The target is an AAA+ ATPase domain-containing protein from Ignavibacteria, possibly a single domain of it: MLESWPNGKRILIITGKVNSGKSSKLEKIIHQLNSAGKNVNGFISRGIFSGSNKTGYNLVNISTGAEYHLASTSPKKNFNLKQGSFYFNEEVFNYIYDNAKENLTADIIALDEIGHLELQNKGFYPFFKICLKDFEGKLLIVVRNSLLESVLRKFRIHNDSVIEKS

The starting design is an 88-residue minibinder: SDEEEEVGGFRIKITFRDGMLYIVIFSADSDDEEDVPLRIEMPRETFLDASASDGASPAEELEAARRFARSLVERLLERRREREEAER

Backbone model:
Amino acid sequence: MLESWPNGKRILIITGKVNSGKSSKLEKIIHQLNSAGKNVNGFISRGIFSGSNKTGYNLVNISTGAEYHLASTSPKKNFNLKQGSFYFNEEVFNYIYDNAKENLTADIIALDEIGHLELQNKGFYPFFKICLKDFEGKLLIVVRNSLLESVLRKFRIHNDSVIEKS
Amino acid sequence: SDEEEEVGGFRIKITFRDGMLYIVIFSADSDDEEDVPLRIEMPRETFLDASASDGASPAEELEAARRFARSLVERLLERRREREEAER
């Protein structure tokens, strides 16, 4: 799969159900790309846990390793963008957008994940739109099975995408 | 661990601890570390590899972290200014 992707479609979409190993598969692909000398930029939403309970997310900047506190299960002044059980800090997403051009110098941009917020033009949406318009490299995105058709339609990327089930 | 700086109504706290760099940007009137505009953590060595010269002193490392944090505050201030102009 990874071998044919560099010679084919611009976008690789990793899809699957919750807990289907999508993040593990993404990490393997990023590792393989780095080992092949490719520069990978982008962002991962990593769960924060108290015991077995997910209490929030950190946003991970792939190129720098920086983690930003992105979401909490408790609404707060700075955590007020609700999606499901979580409240997101929009300033973290604003930071991503403010630095979008710097990410475009990579060979590959990875985003984990494109989902409900992005279908509502929130979260990664402004950054992803810039990537679709202005980034000449390849895109690697994670999308839940249940949202895949909606994402393909909204962003008009069906013909540019290879779908890999996790 | 104990380096605080105030810029434009935001307070910056920088801590190097256990191989990690922690940056917290507070609103001026808040002490709640769990409810802040920005909270960042990253490996110290990764940050310094991108931001400082080989052999940087502890003071030079702190100054690199301060420059990074100030750049984040500048963006927060720019967004505040843009909101105020839009409400005019």

The binder's strand 4 pairs with the target strand carrying E67 and H69. The binder loop just before it meets the target's K76–N78 loop, helix 1 reaches target T64, and helix 2 lies against a target helix bearing E91, Y95 and D98.

All structures and binding effects described here are computed, not measured. Each candidate is built on, and compared with, the best design so far, called the template. Mutations always refer to the binder.

## Candidate 1: R75E

R75, in helix 2, rests against target D98. With glutamate there, predicted affinity falls sharply, and the binder cannot be placed reliably. A negative charge facing D98 probably causes repulsion.

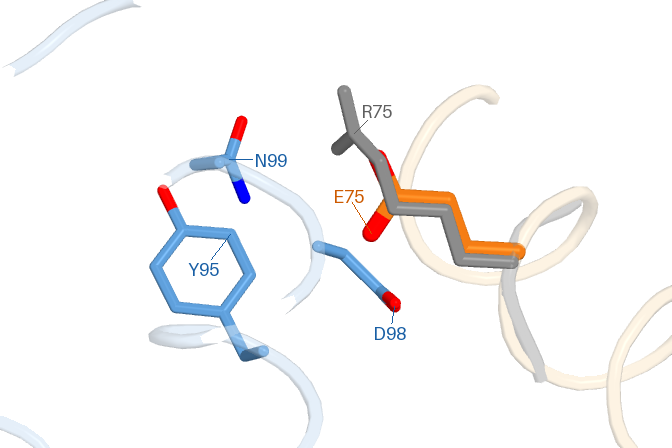
R75E overlaid on the template's pose near target Y95, D98 and N99, with the old side chain gray, the new one orange and target residues blue. In every panel, a dashed line is a polar contact in that particular model; the text goes by what most predictions agree on, which may be fewer bonds.

## Candidate 2: R79E

One turn along, R79 forms salt bridges with target E91 and D98 and touches N94. The candidate is expected to be a much weaker binder, and its position on the target is uncertain. Glutamate cannot make those bridges and would likely be repelled by the same acids.

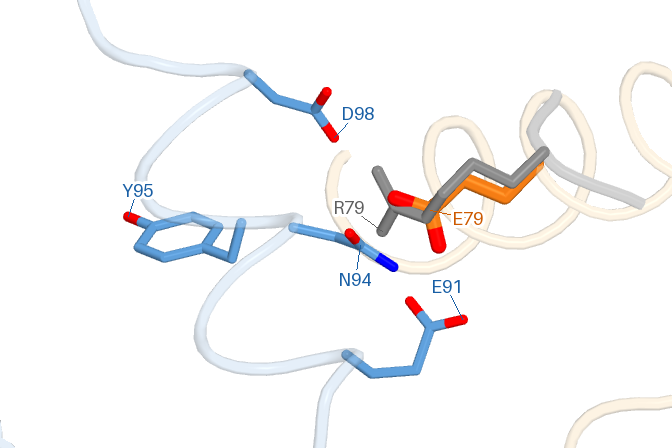
R79E overlaid on the template's pose, with target E91, N94, Y95 and D98.

## Candidate 3: R39Q+E41S+D49R+R75K

In strand 4, R39 and E41 make backbone hydrogen bonds with target H69 and E67, respectively. R39 also leans on H69, while E41 sits near the like charge of E67. D49, in helix 1, has no lasting target contact, and R75 touches target D98.

Predicted binding is reduced. The strand pairing survives, K75 still reaches D98 and R49 finds no partner. However, Q39 no longer leans on H69, and binder E34 and D35 lose contacts with target K76 and K77. These losses may explain the result, but no single mutation can be blamed.

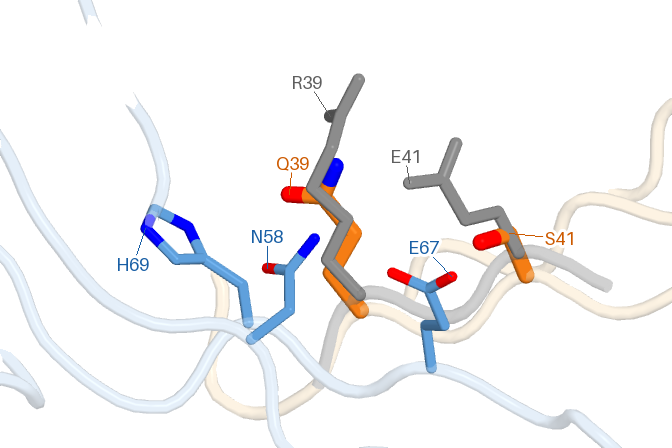
E41S and R39Q, with target N58, E67 and H69.

## Candidate 4: R39K

Here only R39, the partner of target H69, changes. Predicted binding is essentially unchanged, and the template stays. Lysine keeps the backbone hydrogen bond but gives up the side-chain contact with H69, suggesting that this contact is dispensable.

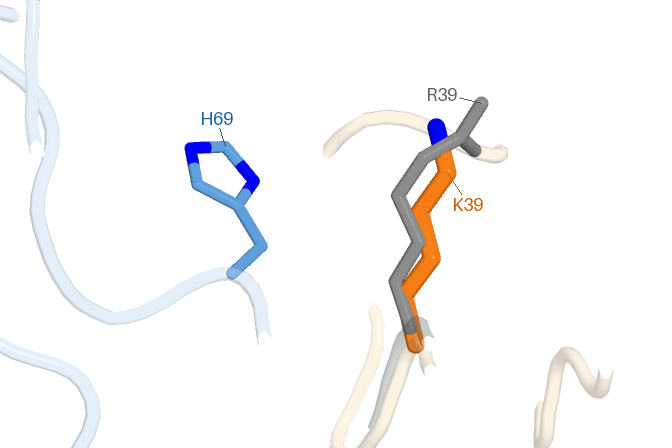
R39K beside target H69.

## Candidate 5: D35E

D35, in the binder loop, nestles against target K76 and K77. It hydrogen-bonds to the backbone of K77 and to both the backbone and side chain of N78. Predicted affinity falls steeply, and no dependable binding mode emerges. The charge is the same, so the extra methylene probably pushes the carboxylate out of register with its partners.

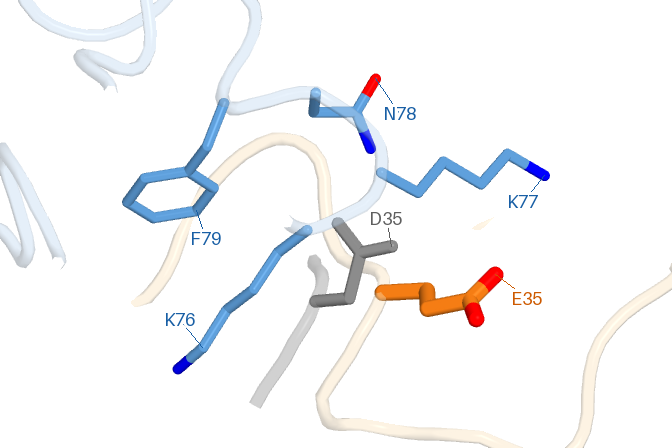
D35E, with target K76, K77, N78 and F79.

## Candidate 6: T46N

T46, in helix 1, touches target T64. The asparagine variant is expected to be a stronger binder and becomes the template. N46 hydrogen-bonds to the backbone of T64, so its longer polar side chain appears to turn a simple touch into a specific interaction.

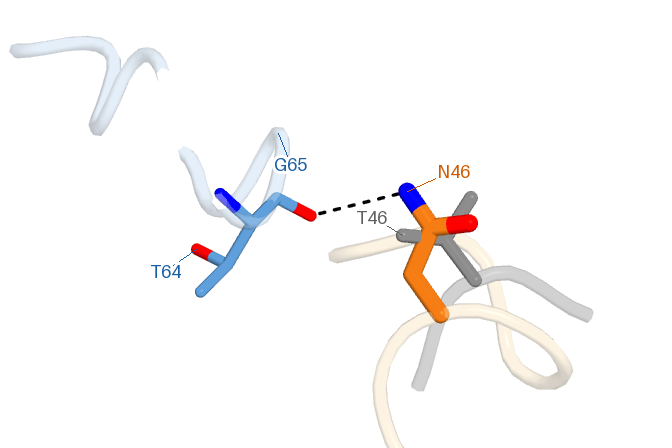
T46N, with target T64 and G65.

## Candidate 7: R39Y

R39 pairs with and leans on target H69. With tyrosine in its place, predicted binding is reduced. Y39 keeps both interactions, so the local contacts do not explain the drop. The cost may lie in the binder loop: D35 gains a salt bridge with target K77 but loses its hold on K76 and the K77 backbone, and E34 loses its hydrogen bond to K76.

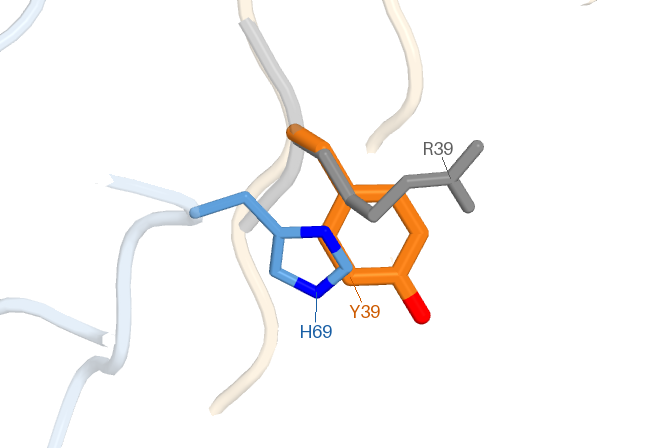
R39Y beside target H69.

## Candidate 8: D35R+I40F+E41D+R75K

D35 holds the target's K76–N78 loop, I40 lies against target Y68, E41 pairs with target E67, and R75 makes a salt bridge with target D98 in this template. Predicted affinity falls by a wide margin, leaving the binder's placement unresolved. Arginine at 35, facing lysines, is a plausible cause given that position's sensitivity, though the other mutations may contribute.

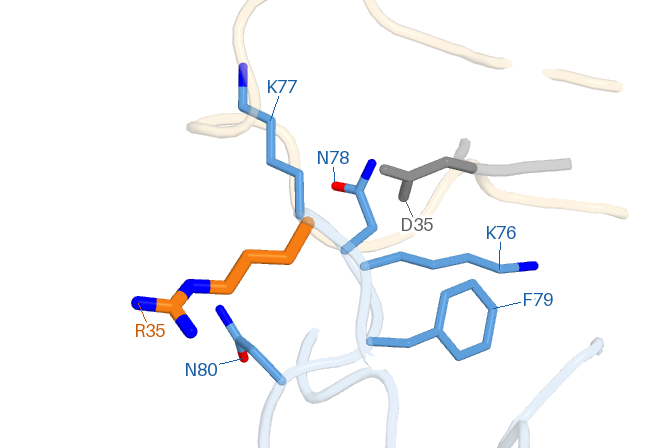
D35R overlaid on the template's pose, with target K76, K77, N78, F79 and N80.

## Candidate 9: D35S

A small, neutral side chain replaces the aspartate that hydrogen-bonds to target K77 and N78. Predicted binding is greatly reduced. S35 still touches K76 and K77, but the hydrogen bonds vanish, and binder P37 loses contact with N78. Together with D35E, this suggests that the site needs a carboxylate at just the reach of aspartate.

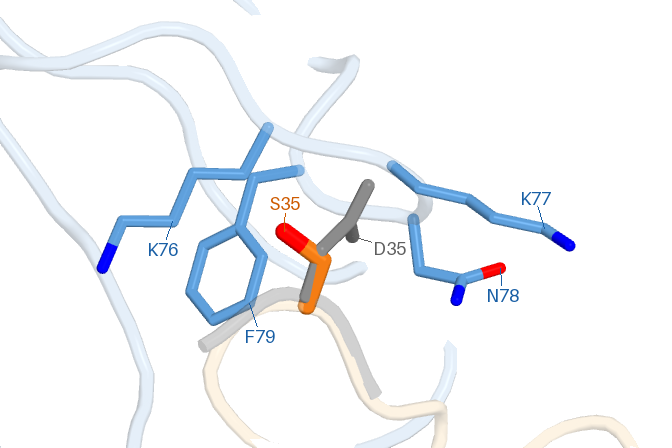
D35S, with target K76, K77, N78 and F79.

## Candidate 10: L38F

L38, in strand 4, contacts target E91 and V92 in the template. Predicted affinity rises, and F38 is carried forward. The ring keeps those contacts and also reaches target Y68 and Y95, while binder R39 gains a hydrogen bond to target H69. Phenylalanine probably fills the space between the target's strand and helix better than leucine does.

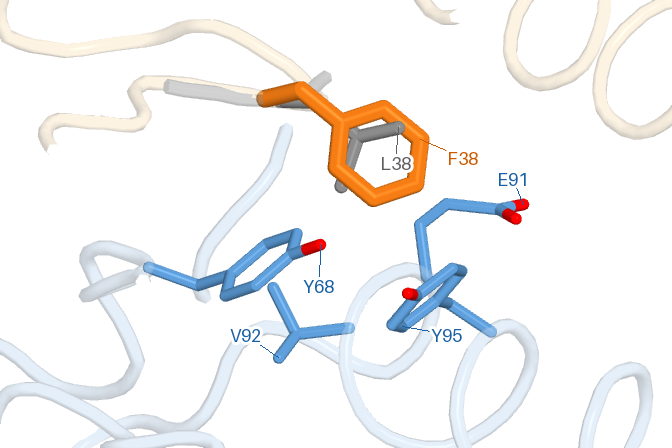
L38F, with target Y68, E91, V92 and Y95.

## Candidate 11: V36S+P37A+F68W+L72I

V36 and P37, where the loop enters strand 4, hydrogen-bond through their backbones to target N89. In helix 2, the binder's F68 only grazes the target's Y68 and Y95, and L72 rests on Y95.

Predicted binding is improved, and all four mutations enter the template. W68 hydrogen-bonds to Y95, and I72 stays against it. A37 keeps its bond to N89, whereas S36 merely brushes target N78, F79 and N89. Binder M42 gains contact with target T64, and R39 loses its recently added bond to H69. Tryptophan's ring NH, which phenylalanine lacks, could account for the gain, but no candidate tests it alone.

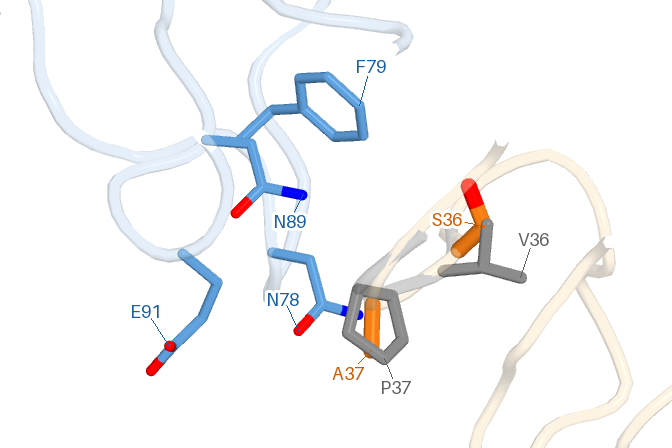
P37A and V36S, with target N78, F79, N89 and E91.

## Candidate 12: E41P

E41 pairs with the backbone of target E67, with their negative side chains close together. This candidate is expected to be a far weaker binder, and it settles into no reliable position. Proline removes the charge, but it also lacks a backbone NH and fits poorly in a strand, so it probably breaks the pairing.

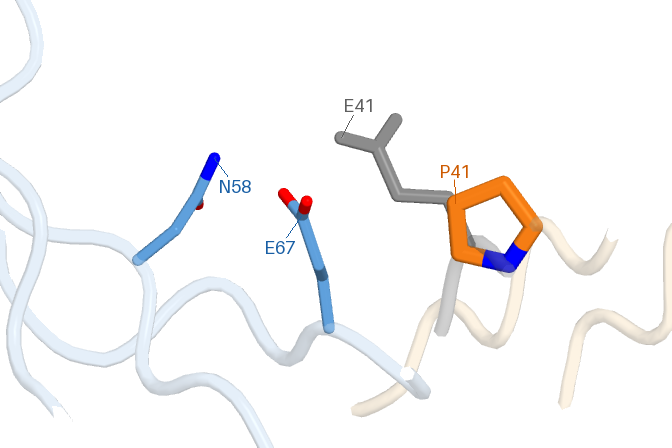
E41P, with target N58 and E67.

## Candidate 13: E34A+F38A+I40V+R79Q

E34 makes a backbone hydrogen bond to target K76, and F38 sits among target Y68, E91, V92 and Y95. I40 touches target Y68, and R79 bridges target E91 and D98. Predicted affinity falls drastically, and the arrangement of the complex is uncertain. Losing the ring at 38 and the charge at 79 would fit earlier results, although the effects cannot be separated.

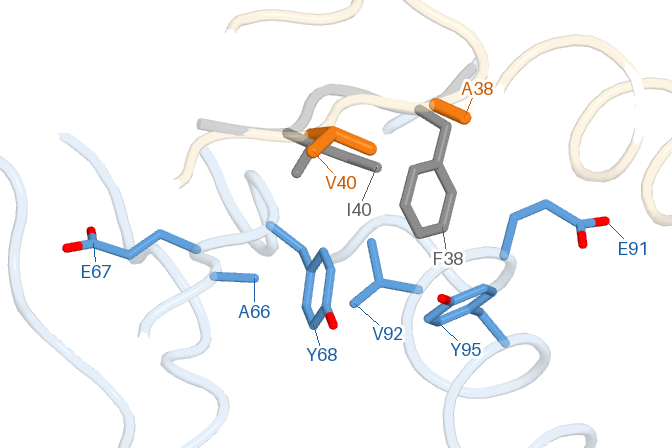
F38A and I40V overlaid on the template's pose, with target A66, E67, Y68, E91, V92 and Y95.

## Candidate 14: M42I

M42, in strand 4, lies against target T64 and A66. Predicted binding stays about the same, so methionine is retained. I42 touches A66 but not T64, which suggests that the extra reach adds little.

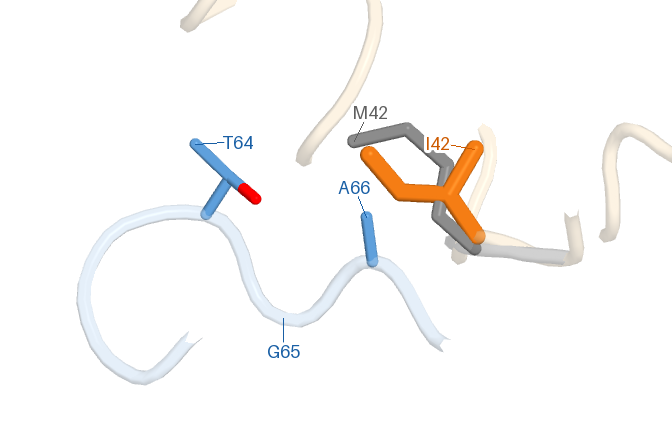
M42I, with target T64, G65 and A66.

## Candidate 15: A37I+E41D+M42A+L76A

A37 hydrogen-bonds to target N89, E41 pairs with target E67, and M42 touches target T64 and A66. L76, in helix 2, rests on target E91.

The result is expected to be a weaker binder. The backbone bonds at 37 and 41 persist, and I37, I40 and W68 add contacts with target N78, A66 and Y95, respectively. However, A42 reaches only A66, A76 leaves E91, and the hydrogen bonds from binder E34 to target K76 and from N46 to T64 disappear. The losses apparently outweigh the gains, with no one mutation shown to be responsible.

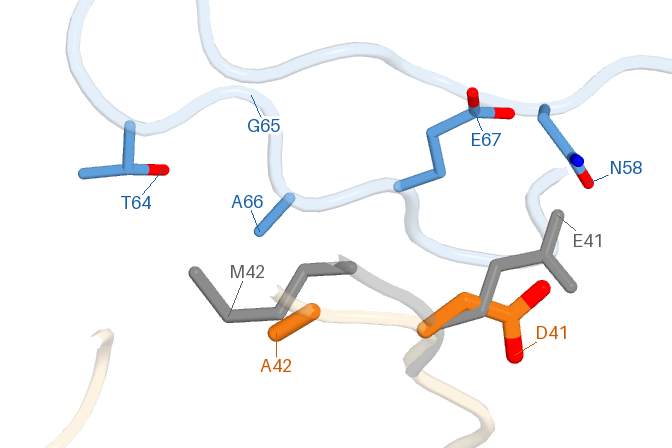
E41D and M42A, with target N58, T64, G65, A66 and E67.

## The final design

Candidate 11 is the best overall. It carries V36S+P37A+L38F+T46N+F68W+L72I and is expected to be a much stronger binder than the starting design, with a confidently modelled interface.

Its sequence is: SDEEEEVGGFRIKITFRDGMLYIVIFSADSDDEEDSAFRIEMPRENFLDASASDGASPAEELEAARRWARSIVERLLERRREREEAER

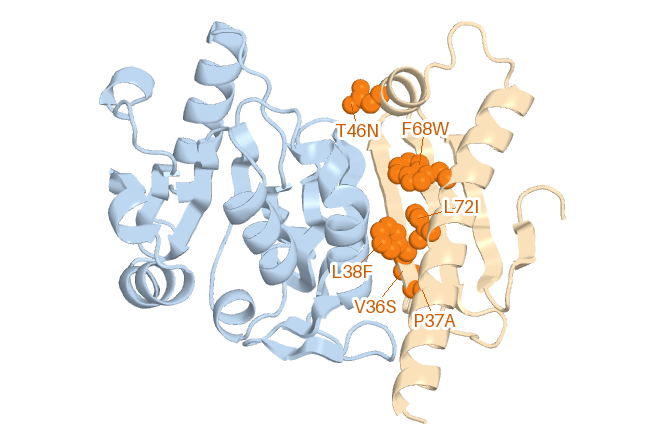
The final complex, with the target pale blue, the binder pale orange and the side chains that differ from the start as orange spheres.

## What this target wants

The predictions favor a binder strand that pairs with target E67 and H69 through positions 41 and 39, with phenylalanine at 38 reaching target Y68, V92 and Y95. They favor aspartate at 35 for the target's K76–N78 loop, asparagine at 46 for the backbone of target T64, and positive charge, here arginine, at 75 and 79 for the acidic patch of target E91 and D98.

Hydrophobic side chains at 40, 72 and 76 and tryptophan at 68 complete the modelled interface, though their individual contributions are untested. Lysine at 39 and isoleucine at 42 are each tolerated.

The predictions argue most strongly against glutamate at 75 or 79, proline at 41 and replacing D35, even with glutamate. Tyrosine at 39 is also disfavored.